This lesson concerns YunG from Bacillus cereus, and a nanobody meant to bind it.

Target, YunG: MNLIKRKRIYEALIKSWSIETSSKWTLENPAKGQCGVTALVVQDICGGKINKTKFGEEWHFYNLIDGKVFDFTETQFNEEVNYMGVKSNREEALADTNKTQYSILKEKIMKEFKLSFDS

Starting nanobody, the first template, its residues numbered straight along the chain: EVQLQASGGGLVQAGGSLRLSCAASGRTSSIIAMAWFRQAPGKEREFVTAITVSYGSTSYTDSVKGRFTISRDNAKNTVYLEMNSLKPEDTAVYYCATLVARYDYYPGRPTNTIYWGQGTQVTVSS

Predicted complex (target, then binder):
């Protein structure tokens, strides 16, 4: 994924993240609790795989696209994430969020990109 | 740089109402969300409410739900806080804040910054 596309995706995400996509959203940490919902939507846009890694006691979800790590929610952490490359999937990422939060983020992202997603 | 100007504070009796406003100026195109925080004497600054710019999604701290309303002027970078049914515990300096996000081409990373305004005093008497 080139830098221009990566920038465009992040800008659309931060505009779309809200309390409606994660109950942990704050002004100071808009990415907080957004990793599952974001990994799903990024996979919808870019394809690739969903991986997970352990951060503290919690699983952290991120994307693997063309063999490269993309973590659009890494800003929620004060420390560097160790990407252990544990394979995950959409079911596990959805369990970290819910269908309502995912639908809301997907809808907002579609408006930003003016793209259609298969349901 | 974003500069914030908050106004509309004052003295009001319990049960009364006030309307605060906060105007943003400068490099406002990257503003993602605008918020109100407050700080009572001897306490830490606490979150009150926020609104997202693109979609108008709002959040409120529990103690103000149903009494306070945040809104934004669609054509301006100005937010309002309508405060109703005011209580003495709402007495505080109220601060406007903005989340600004940039994704700089170099080094290709997000830069998220919060800008704070000068506070405006709200005093609610018994």
């Amino acid at each position: 994924m080139n830098l221009i596309k990566r920038k465009r995706i992040y800008e659309a995400l931060i505009k779309s993240w809200s309390i409606e996509t994660s109950s942990k959203w704050t002004l100071e940490n808009p990415a907080k609790g957004q990793c599952g919902v974001t990994a799903l939507v990024v996979q919808d846009i870019c394809g690739g795989k969903i991986n997970k890694t352990k951060f503290g006691e919690e699983w952290h979800f991120y994307n693997l696209i063309d063999g490269k790590v993309f973590d659009f929610t890494e800003t929620q952490f004060n420390e560097e994430v160790n990407y252990m490359g544990v394979k995950s999937n959409r079911e596990e990422a959805l369990a970290d969020t819910n269908k309502t939060q995912y639908s809301i983020l997907k809808e907002k992202i579609m408006k930003e990109f003016k793209l259609s997603f298969d349901s | 740089e974003v500069q914030l100007q908050a106004s509309g504070g004052g003295l009001v009796q319990a049960g009364g109402s006030l309307r605060l406003s906060c105007a943003a100026s400068g490099r406002t195109s990257s503003i993602i969300a605008m918020a109100w925080f407050r700080q009572a004497p001897g306490k830490e600054r606490e979150f009150v409410t926020a609104i997202t710019v693109s979609y108008g999604s709002t959040s409120y701290t529990d103690s103000v739900k149903g009494r306070f309303t945040i809104s934004r002027d669609n054509a301006k970078n100005t937010v309002y806080l309508e405060m109703n049914s005011l209580k003495p515990e709402d007495t505080a300096v109220y601060y406007c804040a903005t989340l600004v996000a940039r994704y700089d081409y170099y080094p290709g990373r997000p830069t998220n910054t919060i800008y704070w305004g000068q506070g405006t005093q709200v005093t609610v008497s018994s």

Every structure here is a computer model, and every ranking is a prediction computed from such models; nothing has been measured.

What happens when two neighbouring parts of CDR2 both grow, through A50F/S59Q? In the template, the binder's A50 lies against the target's W25, and its S59 rests on the target's I19, both in a loop of the target. The edited design ranks far lower, so the template stays. Neither F50 nor Q59 settles into a dependable modelled position, so there are no new contacts to read. Phenylalanine is much larger than alanine, and crowding beside W25 is a fair suspicion, but the two edits came together and neither can be blamed alone.

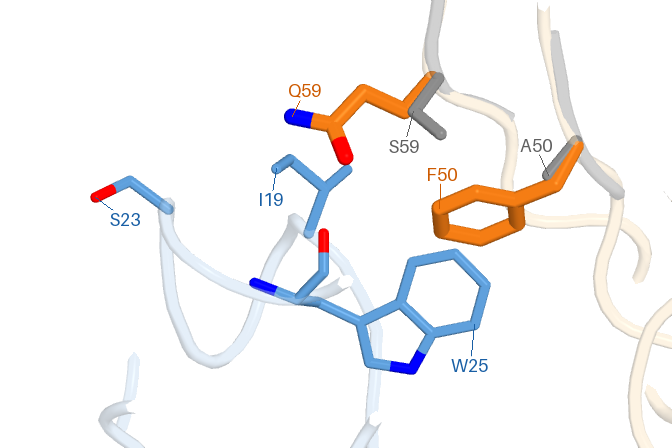
A50F/S59Q on the nanobody, laid onto the earlier design's pose, with old side chains gray, new ones orange and the target's I19, S23 and W25 blue. Here and below, any dashes link polar atoms that lie close in one sampled model; the text goes by what most predictions agree on, which may be fewer bonds.

Can the tip of CDR3 do without its tyrosine? The round is S54A/Y103P. Y103 hydrogen-bonds to the target's R6 and lies along R6, K7 and Y10 on a helix, while S54, in CDR2, only brushes K15 and E112. This pair ranks lower, and the template is kept. P103 now just grazes K7 and E11, and A54 just grazes K15. Elsewhere Y105 reaches R6 and Y10, and R109 hydrogen-bonds to the backbone of E74, without making up the difference. Proline lacks tyrosine's broad ring and its hydroxyl, which probably hurts, though S54A may contribute.

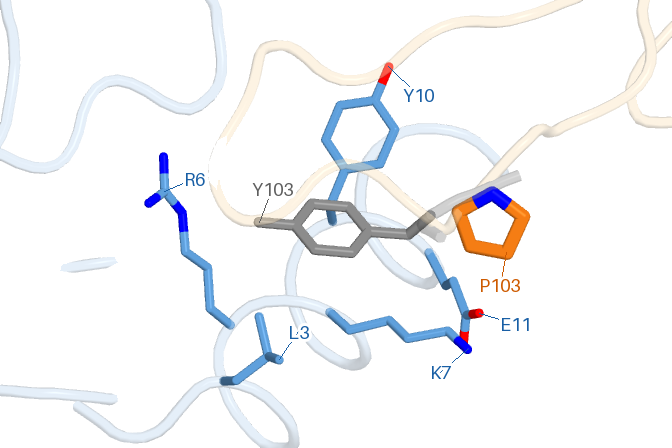
Y103P on the nanobody, shown with the target's L3, R6, K7, Y10 and E11.

Is a greasy contact better left greasy? L99, in CDR3, sits against the target's L27 and P30, both in a loop, and the edit is L99N, which puts a polar side chain there. It ranks higher, and N99 joins the template. The asparagine still touches L27, gives up P30, and hydrogen-bonds through its side chain to the backbone of L27. That new bond may be what pays for the lost greasy surface. It also has to cover losses elsewhere, since I32 no longer rests on K15 and N112 drops its hydrogen bond to Y10.

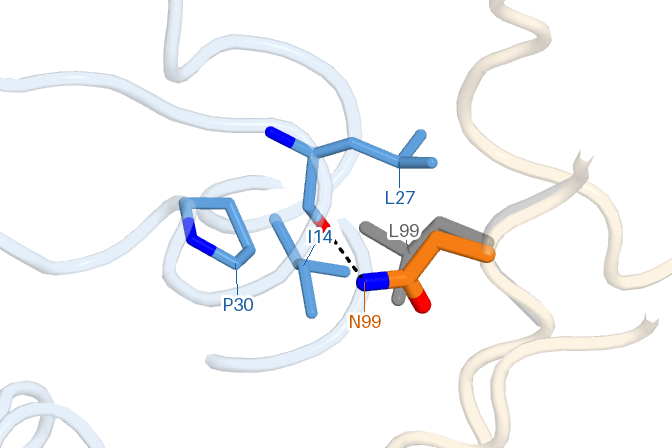
L99N on the nanobody, shown with the target's I14, L27 and P30.

Do residues that touch nothing matter? S30 in CDR1 and R102 in CDR3 have no lasting contact with the target, and this round makes S30H/R102Y. The pair ranks higher, so both edits are carried forward. Yet the new side chains do little themselves: H30 skims E11, and Y102 skims Y10 and E11. The clearer change is next door, where the backbone of Y103 now hydrogen-bonds to K7 and E11. Perhaps the edits help CDR3 settle against the helix, but the contacts don't show which of them matters.

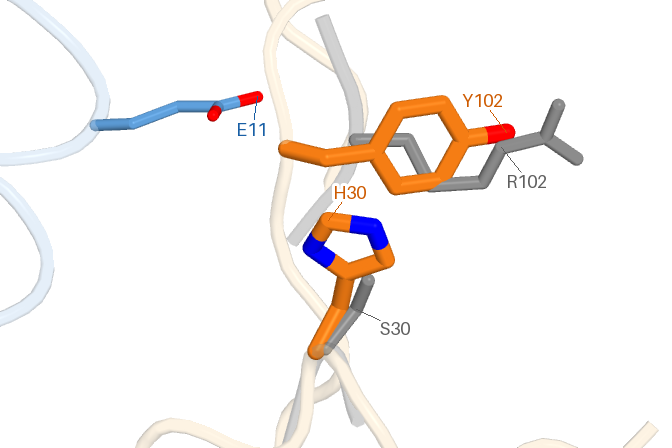
S30H/R102Y on the nanobody, shown with the target's E11.

Back to position 103: is it the ring that counts, or just the bulk? In the template, Y103 hydrogen-bonds to R6, lies on K7, Y10 and E11, and has those backbone bonds to K7 and E11. The edit is Y103L. It ranks level with the template, which therefore stays. L103 covers R6, K7 and Y10, and the backbone bonds survive. The side chain's hydrogen bond to R6 is gone, but a bulky nonpolar group seems to serve about as well over the uncharged parts of these residues.

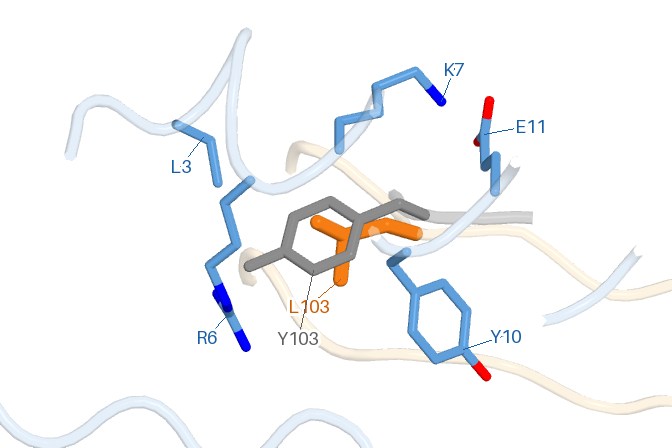
Y103L on the nanobody, shown with the target's L3, R6, K7, Y10 and E11.

How much does the middle of CDR3 mind small changes of shape? This round is A101P/I114V. A101 rests on the target's I14, in the helix, and I114 on L27. The result ranks far lower, and the template is unchanged. P101 still meets I14, but V114 only skims L27, Y55 leaves S16, and the backbone bond from Y103 to K7 disappears. Valine is a little smaller than isoleucine, which fits the weaker touch on L27. That looks like a small loss for so large a drop, and the two edits can't be separated.

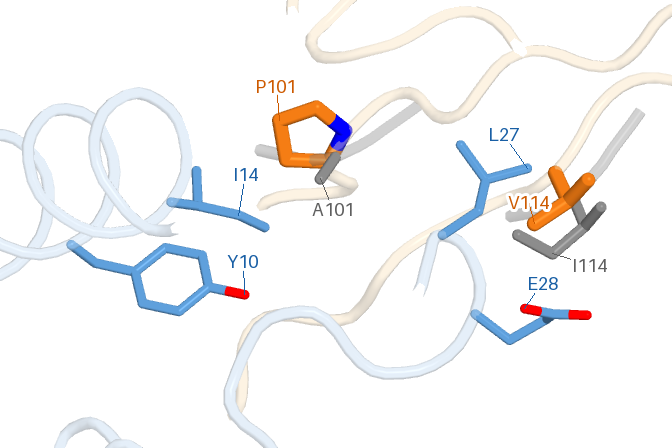
A101P/I114V on the nanobody, shown with the target's Y10, I14, L27 and E28.

Does Y105 need its hydroxyl? This CDR3 tyrosine lies on the target's L3, I4 and K7, near the start of the first helix, and the edit is Y105F. Nothing much separates the two designs in rank, and the template holds. F105 keeps L3 and I4 but lets go of K7, while N112 gains hydrogen bonds to the backbone of L27 and E28. The ring remains, and the site is largely greasy, so losing one polar group probably costs little.

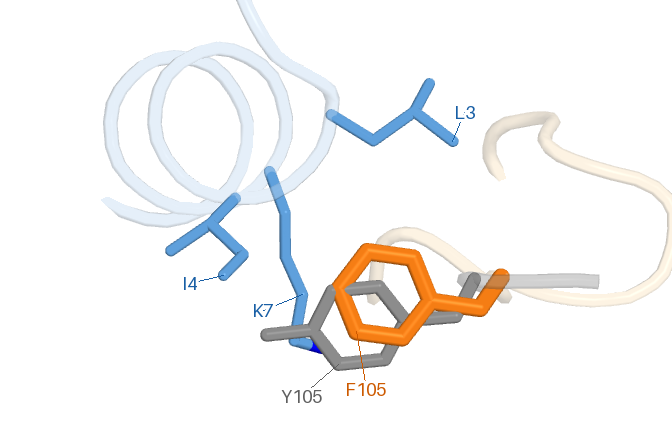
Y105F on the nanobody, shown with the target's L3, I4 and K7.

What if position 103 takes a positive charge? The round is A97L/Y103K. A97, in CDR3, hardly meets L27, whereas Y103 has the wide contact already described with R6, K7, Y10 and E11. The pair ranks far lower and is dropped. Neither new side chain finds a dependable place in the model. Lysine would bring its charge close to R6 and K7, which carry the same one, so repulsion is a likely part of the trouble. The larger leucine at 97 may be another.

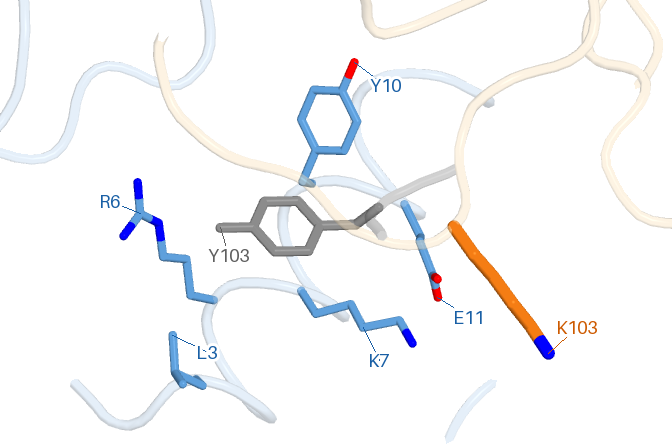
Y103K on the nanobody, shown with the target's L3, R6, K7, Y10 and E11.

If N99 does well, would its longer, acidic relative do too? The edits are N99E/G108Y. N99 touches L27 and hydrogen-bonds to its backbone, and G108, also in CDR3, comes just within reach of L3. This design ranks far lower, leaving the template in place. The model gives no trustworthy position for E99 or Y108. A negative charge beside greasy L27 and P30 is poorly matched, which may explain some of it, but a tyrosine replacing glycine is a drastic change too.

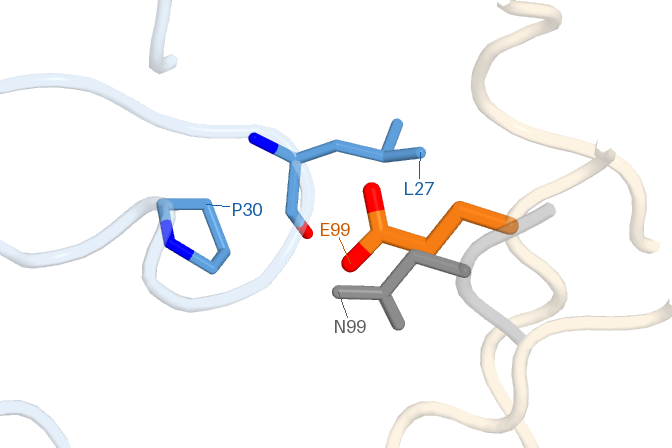
N99E on the nanobody, shown with the target's L27 and P30.

What would an acid do at S57? This CDR2 serine hydrogen-bonds to E20, in the target's loop, and the edit is S57E. It comes out level, so the template is kept. E57 hydrogen-bonds to S18, lies on S18 and E20, and forms a salt bridge with K108, on a separate helix. Beyond the edit, N112 gains bonds to the backbone of L27 and E28, while I32 loses P30 and Y55 loses S16. The attraction to K108 may be offset by having two acids, E57 and E20, side by side.

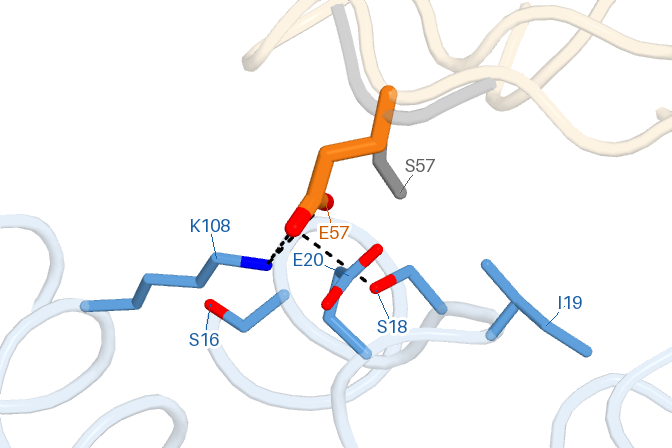
S57E on the nanobody, shown with the target's S16, S18, I19, E20 and K108.

And if the same edge of CDR2 turns greasy, with S57V/S59M? The template's S57 bonds to E20, and S59 rests on I19. The change ranks far lower and isn't kept. On contacts alone this is surprising: V57 lies on S18 and E20, and M59 reaches both I19 and W25, so there is more touching, not less. What has gone is the hydrogen bond to E20, and valine offers that charged residue nothing polar in return. That may count against it, but the contacts don't account for the size of the drop.

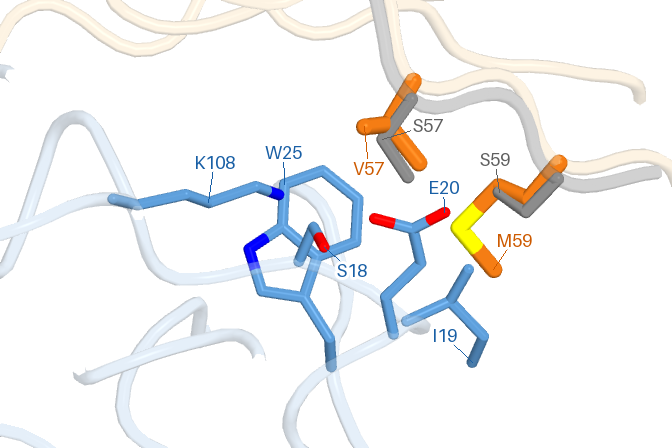
S57V/S59M on the nanobody, shown with the target's S18, I19, E20 and W25, and K108.

Can position 99 go back to leucine if Y105 becomes an acid? The round is N99L/Y105D. N99 holds the backbone of L27, and Y105 covers L3, I4 and K7. The pair ranks about level, and the template remains. L99 again rests on L27 and P30, while D105 gives up the greasy contacts for a salt bridge with K7. The backbone bond from Y103 to K7 is lost. Opposite charges at 105 and K7 may balance what is lost, though the pair can't show what either edit does alone.

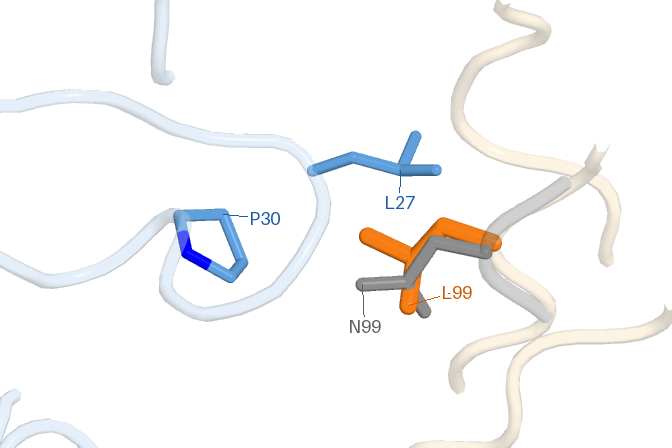
N99L on the nanobody, shown with the target's L27 and P30.

Suppose the acid sits one place along from 57, in S57A/T58E? S57 has its hydrogen bond to E20, and T58 only skims I19. The outcome is again level, and nothing is carried forward. A57 still lies against E20, without the hydrogen bond, and E58 skims I19 just as the threonine did. So the contacts show a loss at 57 and no gain at 58, and don't explain why the rank holds.

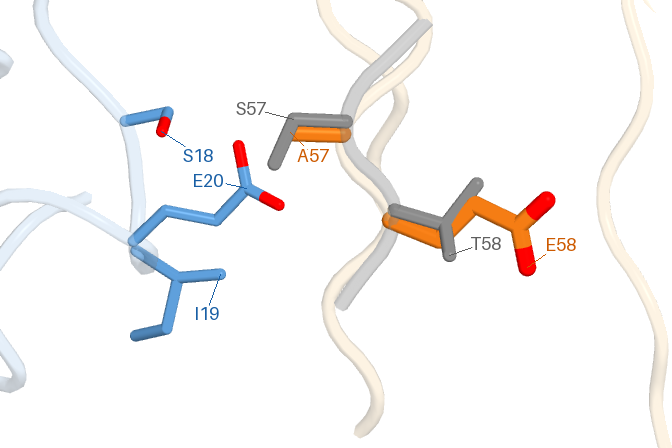
S57A/T58E on the nanobody, shown with the target's S18, I19 and E20.

How much rests on Y55? This CDR2 tyrosine lies on the target's S16 and K108, and hydrogen-bonds to the backbone of K108 and to E112. The edits are Y55G/Y105D, the second swapping Y105's cover of L3, I4 and K7 for an acid. Together they rank lower, and the template stands. G55 has no lasting contact, although S54 picks up a hydrogen bond to E112; D105 makes its salt bridge with K7. Since D105 also appears in the level pair with N99L, the missing side chain at 55 is the likelier cause, but not a proven one.

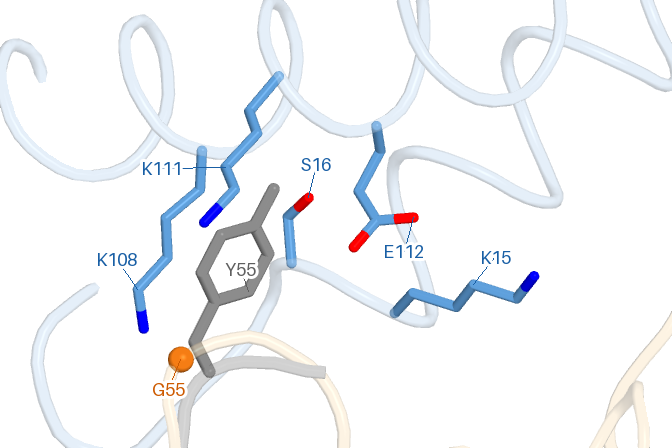
Y55G on the nanobody, shown with the target's K15, S16, K108, K111 and E112.

Would a larger greasy group at 101 grip I14 better? A101 already rests there, and the edit, alone this time, is A101I. It ranks lower, so alanine stays. I101 still meets I14, and R109 even gains contacts with E74 and T75. But Y103 loses its backbone bonds to both K7 and E11, and I32 leaves P30. Isoleucine's extra bulk probably shifts CDR3 away from the helix.

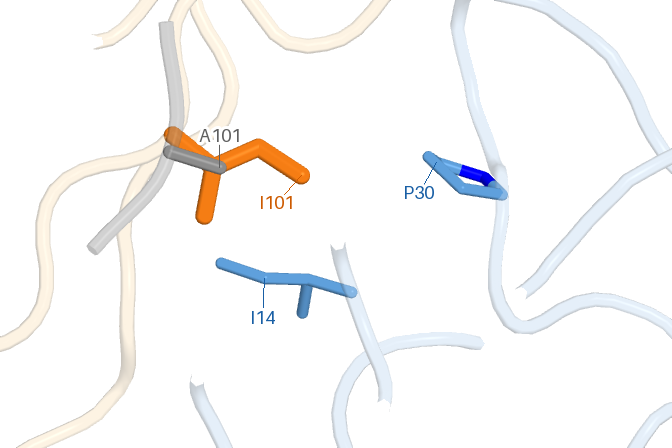
A101I on the nanobody, shown with the target's I14 and P30.

With E20 so near, is S57 the place for a basic residue? The serine's one contact is its hydrogen bond to E20, and the edit is S57R. It ranks far lower, and the template is untouched. R57 does form a salt bridge with E20, and lies on S18 and E20 as well. It also ends up close to K108, which has the same charge, and that repulsion probably outweighs the attraction.

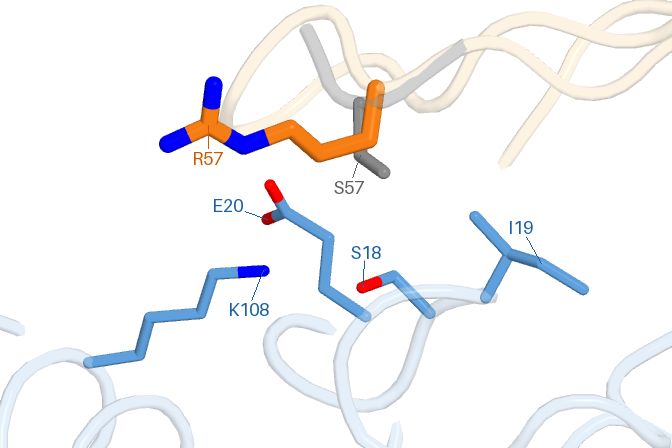
S57R on the nanobody, shown with the target's S18, I19, E20 and K108.

What, then, is S57's small polar group worth by itself? The edit is S57A with nothing else changed, taking away the group that bonds to E20. It ranks lower, and the serine is retained. A57 still lies on E20 but can't hydrogen-bond through its side chain, the plainest explanation for the drop. Set beside the level result with T58E, this suggests that the acid at 58 helps in some way its contacts don't reveal.

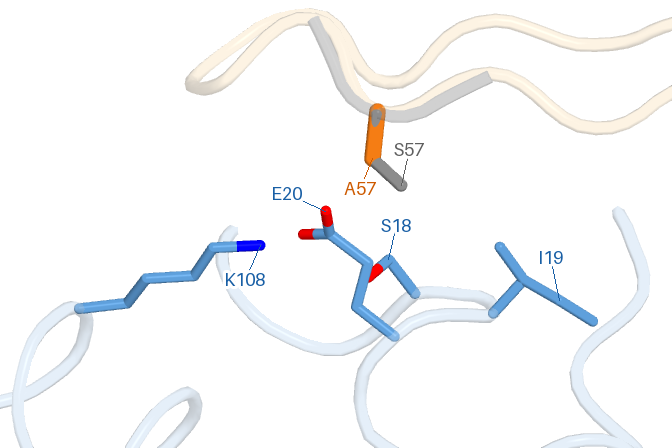
S57A on the nanobody, shown with the target's S18, I19, E20 and K108.

Finally, does Y55 need its hydroxyl, or only its ring? The round is Y55F/T111V. Y55 touches S16 and K108, with hydrogen bonds to the backbone of K108 and to E112; T111, in CDR3, has no lasting contact. The design ranks higher, and both edits enter the template. F55 loses the hydrogen bonds but spreads over S16, K108, K111 and E112, while V111 still touches nothing steadily. Wider contact by the ring may repay the lost bonds, though T111V could have a share in the gain.

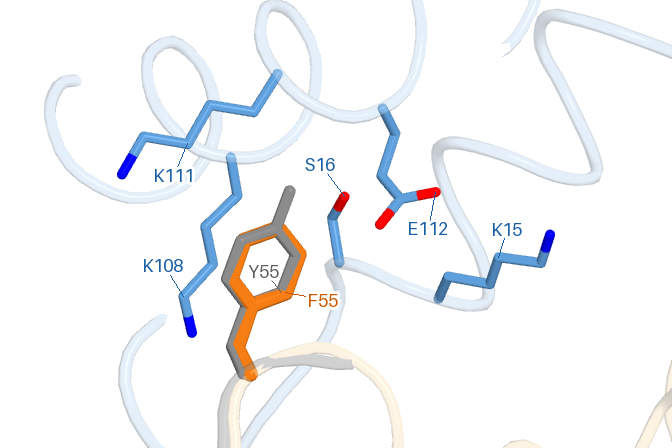
Y55F on the nanobody, shown with the target's K15, S16, K108, K111 and E112.

That last template is the best design overall. It carries S30H, Y55F, L99N, R102Y and T111V, and is predicted to rank far higher than the starting nanobody.

Final nanobody: EVQLQASGGGLVQAGGSLRLSCAASGRTSHIIAMAWFRQAPGKEREFVTAITVSFGSTSYTDSVKGRFTISRDNAKNTVYLEMNSLKPEDTAVYYCATNVAYYDYYPGRPVNTIYWGQGTQVTVSS

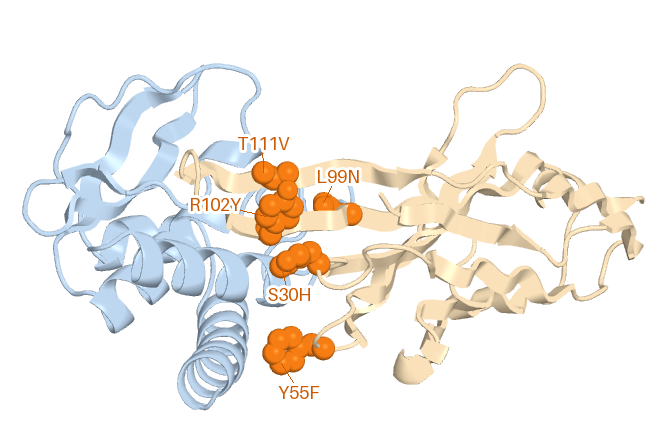
The whole final complex, with the target pale blue, the nanobody pale orange and the side chains that differ from the start as orange spheres.

So what does YunG want from a binder, as far as these predictions go? Against the first helix, they favor a broad, uncharged side chain at 103, where tyrosine and leucine rank level; proline and lysine both appear in pairs that fall. Position 105 is more forgiving: phenylalanine is level, and aspartate can pair with K7. At 101, beside I14, alanine is favored, since isoleucine alone ranks lower and proline falls in a pair.

Near L27, asparagine at 99 is favored over leucine in the one direct comparison, though leucine holds level when paired with Y105D. Glutamate there, and valine at 114, are doubtful, each seen only in a losing pair. Around W25 and I19, the small A50 and S59 are the safer choice, because every pair that enlarges them falls far.

At 57, between E20 and K108, the predictions favor serine or glutamate. Arginine is the one to avoid, and alanine alone loses ground. At 55, facing S16 and the K108 to E112 helix, they favor an aromatic ring, with phenylalanine in the best design and glycine in a losing pair. The broad lesson is to match charge to both neighbours, not just one, and to add bulk only where the model shows room.